User: The target is a bacterial nucleotidyltransferase domain-containing protein, and the binder is a nanobody.

Target sequence: MKRSNEHIKSKVKQILETVAPNARILLYGSRARGDAKSDSDWDLLVILNKEKIEPSDYELISYPIYELGWEIGEQFSVKLYSKAEWKKRSFTPFYKNVEREAVIL

Starting nanobody: QVKLQESGGGLVQPGGSLRLSCASSVPDIIILIAGWYRQAPGKQRELVAGILRNGNAYYADSVKGRFTISRDDAKNTVFLQMNSLTTEDTAVYYCNAEVFLDGEQYDYWGQGTQVTVSS

Here is the predicted structure of the unmutated complex.
Amino acid sequence: MKRSNEHIKSKVKQILETVAPNARILLYGSRARGDAKSDSDWDLLVILNKEKIEPSDYELISYPIYELGWEIGEQFSVKLYSKAEWKKRSFTPFYKNVEREAVIL
Amino acid sequence: QVKLQESGGGLVQPGGSLRLSCASSVPDIIILIAGWYRQAPGKQRELVAGILRNGNAYYADSVKGRFTISRDDAKNTVFLQMNSLTTEDTAVYYCNAEVFLDGEQYDYWGQGTQVTVSS
């Protein structure tokens, strides 16, 4: 039996608070809406308080989450944005959907 | 439009080997994480192997010791060496990569390559 959704959210939050303190952490997609299937991805958005995302940010922040997924049998999708980059997308349907449905972790 | 292209699939007898390759058609990317997935008829797609840019790799229990994932970042290519194949390995194999290009993250998938293990 897989771990509960609340347990998984807690582990994700613990990791991200360590590797990305002061970041805004959002769960979106089917896991946030409550209509996920057992094989649905965990869609995560991490917004960093900086101007630009670099490849090293993915290595520091995303890799521990992907490694967690491998350990516990879950699939994660992690998107990183800087605060400025996320703001620039405010007109897009993706931004509007995330802001409407996302759960803050 | 195809961003990743798999090759190396085909028909092989049990106990045989195949080497799959996955090459990006998009220049100047940084592959952050890549993986091979497979889907047999009537089954869900499953992660077979994954590899990080730092070289850390994951293998599904069903393939550990038989399969090896590797990457050549200079050629933007990811490989899956498959040894000691059994009929249970028959599936369409898909390459997936999360990439960094021009300050943006993209999630690319290949179209898949058929691997058939049959005597």

Where do they meet?

Expert: Mainly on a helical face of the target, where aromatic Y58, Y63, Y66 and W70 lie among acidic E59 and E67, beside a strand carrying K79. Numbering is sequential along each chain, not an antibody scheme. All structures and outcomes here are computed predictions, not measurements.

User: What do A57Y and Q105N do to the binder?

Expert: A57 in CDR2 grazes target W70. Q105 in CDR3 rests against target Y58 and K79, hydrogen bonding to Y58 and the V78 backbone. The pair is predicted to destabilize the complex. Y57 still only grazes W70, and N105 keeps just the Y58 packing, perhaps because its shorter amide cannot reach the old partners.

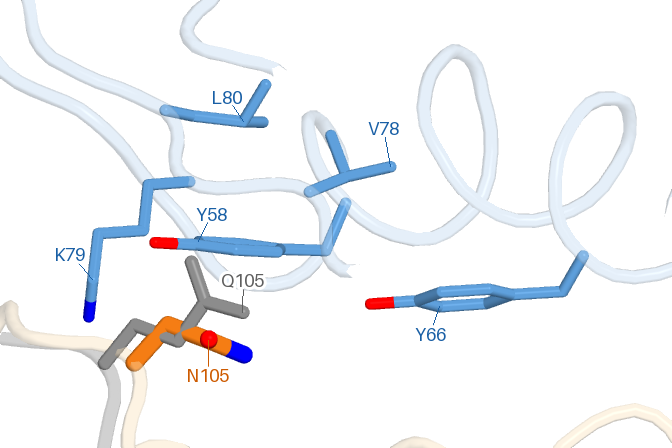
Q105N near target Y58, V78 and K79, with the old side chain gray, the new one orange and target residues blue. In every panel, a dashed line is a polar contact in that particular model; only those that persist from model to model count as bonds in the text.

User: And F100I with Q105E?

Expert: F100 in CDR3 lies against target I53, E54, P55 and Y58, while Q105 links Y58 to the strand. Computed binding goes down sharply. No reliable pose emerges, so contacts cannot explain the drop.

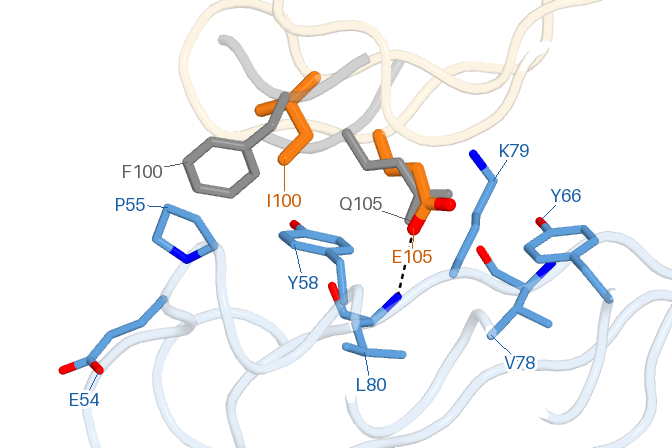
F100I and Q105E near target P55, Y58 and K79.

User: What about L32Q and I51P?

Expert: L32 in CDR1 contacts target Y58, and its backbone hydrogen bonds to Y63. I51 in CDR2 brushes target W70. The predicted effect is strongly negative, and the binder's placement becomes uncertain. Glutamine may suit the aromatic surface poorly, or proline may distort the strand entering CDR2.

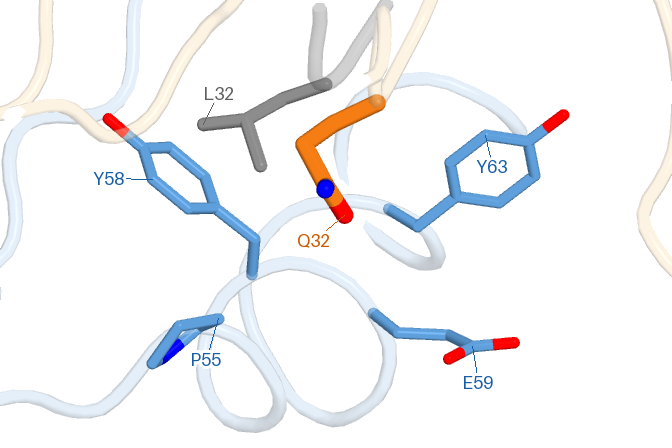
L32Q beside target Y58, E59 and Y63.

User: How do I30L and F100N fare?

Expert: I30 in CDR1 meets target P55, part of the patch that F100 covers. These edits are expected to hurt badly. There is no dependable pose, but trading a ring for a small amide plausibly removes nonpolar packing.

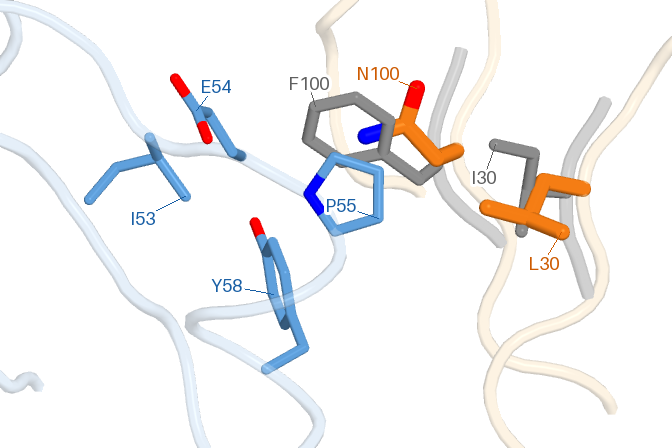
I30L and F100N laid onto the earlier design's pose, near target I53, E54, P55 and Y58.

User: What happens with Q105A and D107E?

Expert: Q105 bonds to target Y58 and the V78 backbone, while D107, also in CDR3, has no steady partner. The modelled interface improves, making this the best design so far, and both edits carry forward. A105 sits against target Y58 and makes a backbone hydrogen bond to K79; E107 remains unengaged. Binder Y37 gains a hydrogen bond to target Q75, and binder E104 meets target Y81. A smaller side chain may let the loop settle against the strand, though neither edit is isolated.

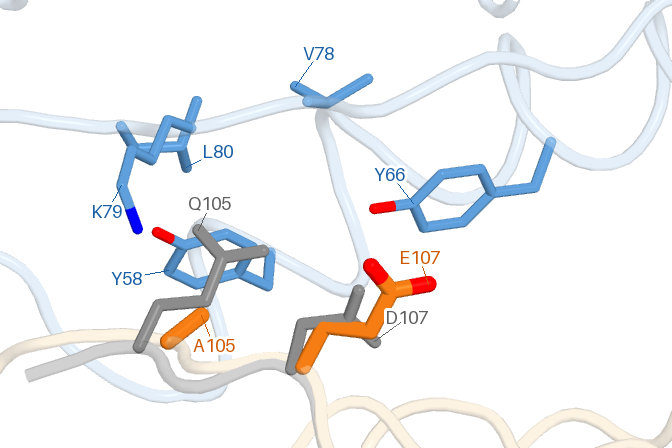
Q105A and D107E, shown with target Y58, V78 and K79.

User: What about I30N with F100Y?

Expert: I30 and F100 both cover target P55, with F100 extending over its neighbors. Against the new best, the modelled interface deteriorates greatly. N30 nearly loses P55. Y100 keeps most of the packing and hydrogen bonds to the target I53 backbone, and binder A105 adds a backbone bond to target Y58. These bonds apparently cannot offset the lost nonpolar contact.

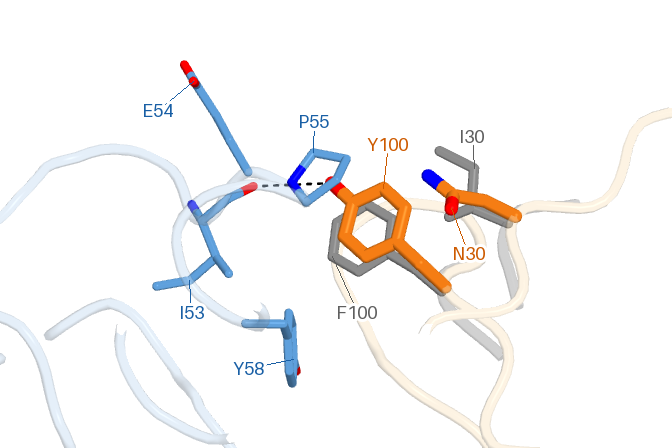
I30N and F100Y around target I53, P55 and Y58.

User: And L52G with F100L?

Expert: L52 in CDR2 nestles among target Y63, E67 and W70, and F100 covers the P55 patch. Computed binding stays about level, so neither edit is kept. G52 makes only faint contact, and L100 retains just target Y58. The pose shifts: binder R53 loses its salt bridge to target E59, while binder I33 gains target S62 and Y63, and binder Y37 bonds to target W70. That rearrangement may compensate.

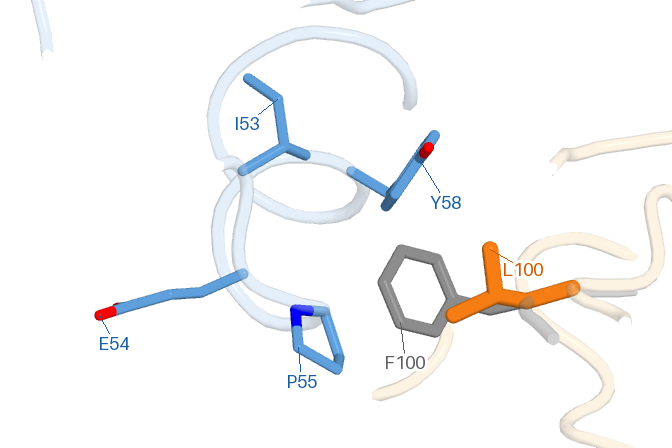
F100L near target I53, E54, P55 and Y58.

User: What do I51V and Y58D do?

Expert: In CDR2, I51 skims target W70 and the binder's own Y58 packs against it. The edits are predicted to destabilize the complex severely. V51 and D58 keep those contacts, but binder I33 loses W70 and binder E104 loses target Y81. A carboxylate is probably a poor substitute for a ring beside tryptophan.

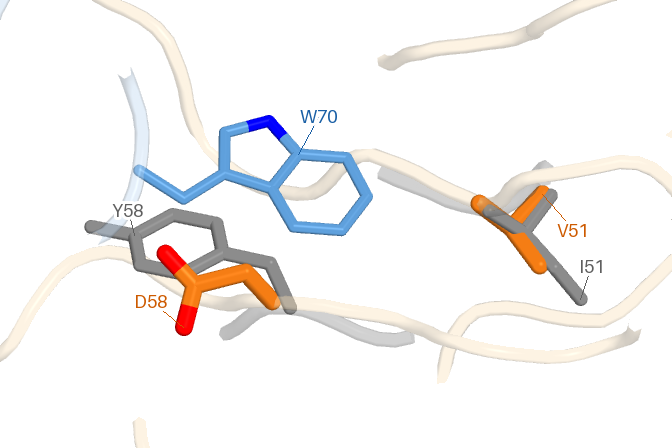
Binder edits I51V and Y58D beside target W70.

User: How about Y58F with F100W?

Expert: Binder Y58 leans on target W70, and F100 spans target I53, E54, P55 and Y58. The predicted effect is negative. F58 keeps W70, but W100 lacks contact with target Y58, which now hydrogen bonds to binder E98. Binder I30 loses P55, and binder Y37 loses its bond to target Q75. The larger ring may displace its neighbors.

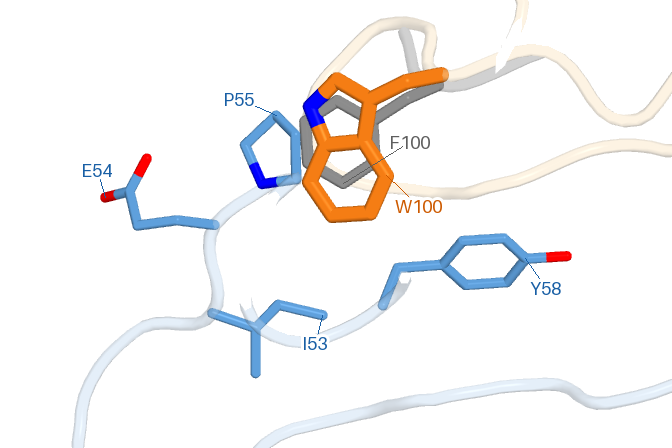
F100W near target I53, E54, P55 and Y58.

User: And F100W alone?

Expert: F100 starts on that same patch, and computed binding goes far down. W100 again holds target I53, E54 and P55 without Y58. In this setting, leaving that tyrosine uncovered may be costly.

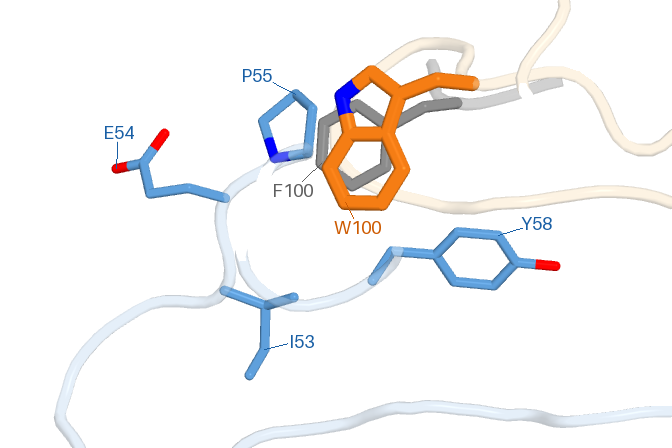
The single edit F100W beside target P55 and Y58.

User: What does N54I do?

Expert: N54 in CDR2 lightly touches target Y63. The edit is expected to hurt. I54 only brushes target E59 and Y63, so the contacts offer little explanation.

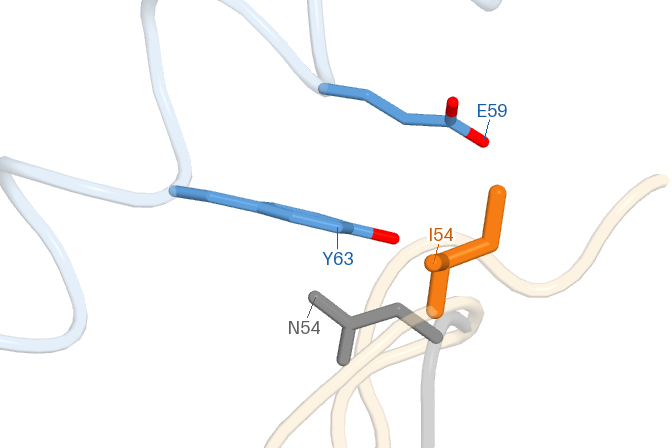
N54I near target E59 and Y63.

User: What about L52Y with N54H?

Expert: L52 fits against target Y63, E67 and W70, with N54 at the edge of Y63. The modelled interface deteriorates markedly. Y52 keeps the packing and hydrogen bonds to E67, while H54 has no lasting contact. Binder L47 gains W70, but binder N56 and Y37 lose their bonds to target E67 and Q75, respectively. Tyrosine's bulk may unsettle the surroundings.

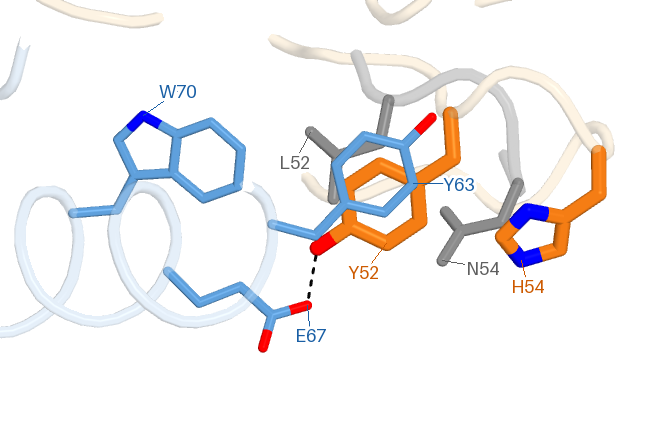
L52Y and N54H with target Y63, E67 and W70.

User: And G50A with R53N?

Expert: In CDR2, G50 scarcely reaches target W70, while R53 forms a salt bridge with target E59 and a backbone bond to Y63. The predicted effect is neutral, and the best design so far stands. A50 packs against W70, and N53 hydrogen bonds to E59 while keeping the backbone bond, suggesting that the charge is replaceable.

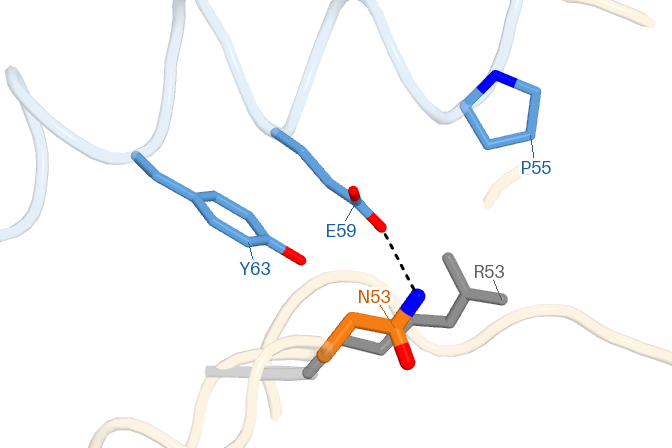
R53N near target P55, E59 and Y63.

User: What happens with E98V and F100W?

Expert: E98 in CDR3 hydrogen bonds to target Y66, and F100 covers the patch from target I53 to Y58. The pair is predicted to stabilize the complex, and both edits carry forward. V98 packs against target Y58 and Y66, and W100 against I53, E54 and P55. Binder L32, I33 and Y37 gain packing, while I30 and E104 lose some and N56 loses its bond to target E67. Since F100W alone is unfavorable, E98V makes the difference, perhaps by covering the tyrosine that tryptophan leaves.

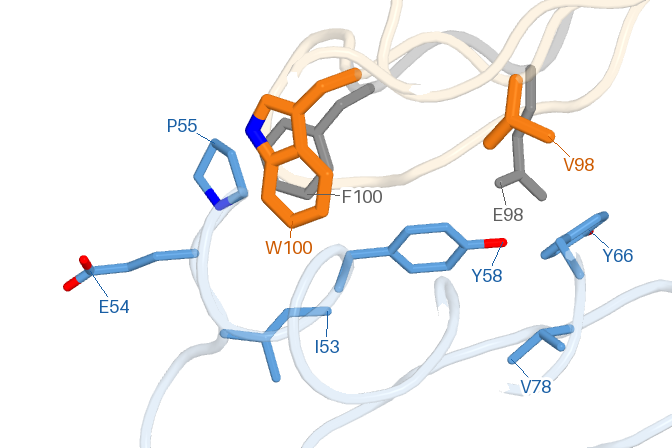
E98V and F100W among target P55, Y58 and Y66.

User: How do G50R and N56D fare?

Expert: These CDR2 residues sit at the fringes of target W70 and E67, respectively. Computed binding goes down steeply. R50 reaches target Y66, D56 puts a negative charge near E67, and binder I33, Y37 and L52 each lose packing. Binder Q44 gains a bond to target D39, but repulsion and crowding probably outweigh it.

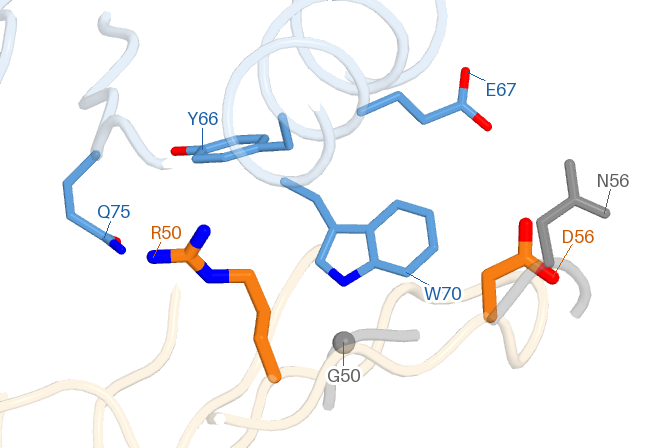
G50R and N56D near target Y66, E67 and W70.

User: What about L52I and N96L?

Expert: L52 contacts target Y63, E67 and W70, while N96 in CDR3 grazes target Q75. The edits are expected to hurt. I52 loses E67 and L96 gains nothing. Isoleucine's earlier branch may fit less well, though either edit could be responsible.

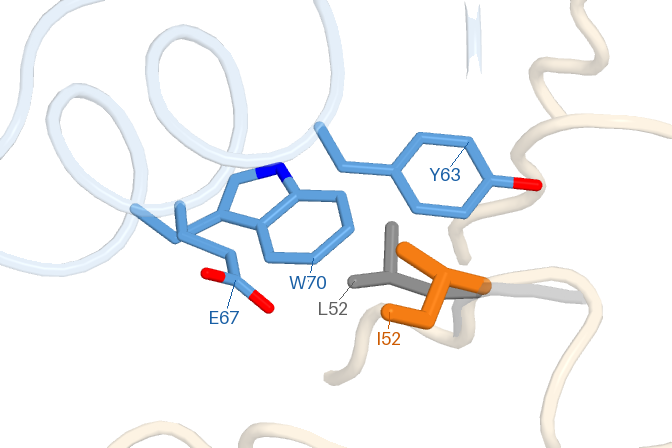
L52I beside target Y63, E67 and W70.

User: And Y106N?

Expert: Y106 in CDR3 has no consistent target contact. Computed binding goes up, and the edit is kept. N106 hydrogen bonds to target K79, binder E104 bonds to target Y81, and binder I30 regains target P55. The small amide seems to help secure the loop along the strand.

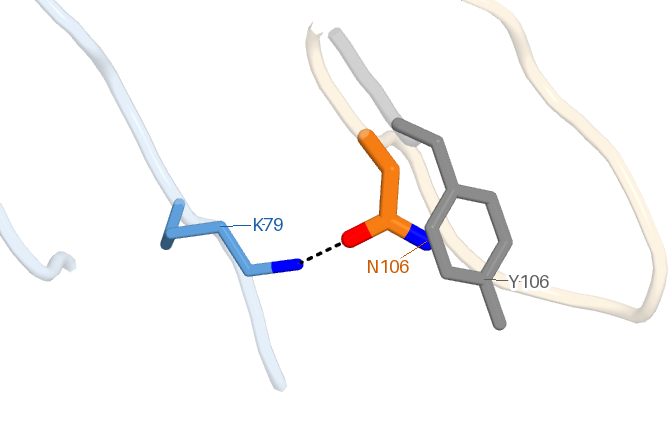
Y106N beside target K79.

User: Which design is best overall?

Expert: The one carrying E98V, F100W, Q105A, Y106N and D107E. Its predicted binding is far better than the starting design's, and its interface is modelled with confidence.

Final nanobody: QVKLQESGGGLVQPGGSLRLSCASSVPDIIILIAGWYRQAPGKQRELVAGILRNGNAYYADSVKGRFTISRDDAKNTVFLQMNSLTTEDTAVYYCNAVVWLDGEANEYWGQGTQVTVSS

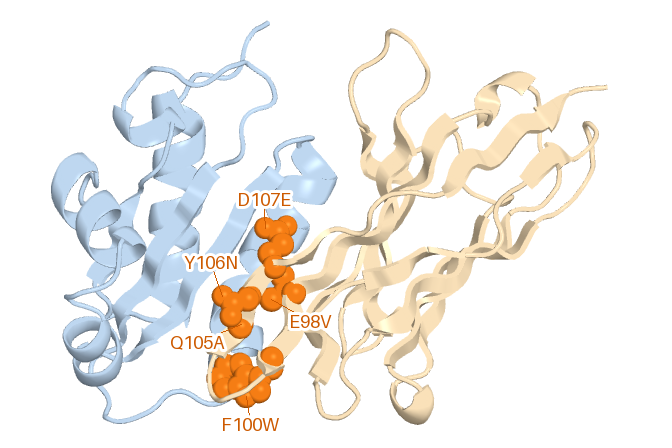
The whole final complex, with the target pale blue, the binder pale orange and side chains that differ from the start as orange spheres.

User: What does this target want from a binder?

Expert: The predictions favor nonpolar cover for the target's helical aromatics, supplied by binder L32, I33, L52 and V98, with a ring at binder position 58 against target W70. Binder I30 and an aromatic residue at 100 cover the target's P55 patch, though tryptophan is favored only alongside V98.

Along the strand, they favor small A105 and polar N106, both hydrogen bonding to target K79, while acidic binder E104 pairs with target K79 and R89. Binder position 53 suits a polar partner for target E59, apparently with or without a charge.

They disfavor designs with small polar residues at binder 30 or 100, acids facing target W70 or E67, or extra bulk such as binder R50 or Y52. Those warnings come from paired edits, so blame for any single position remains an inference.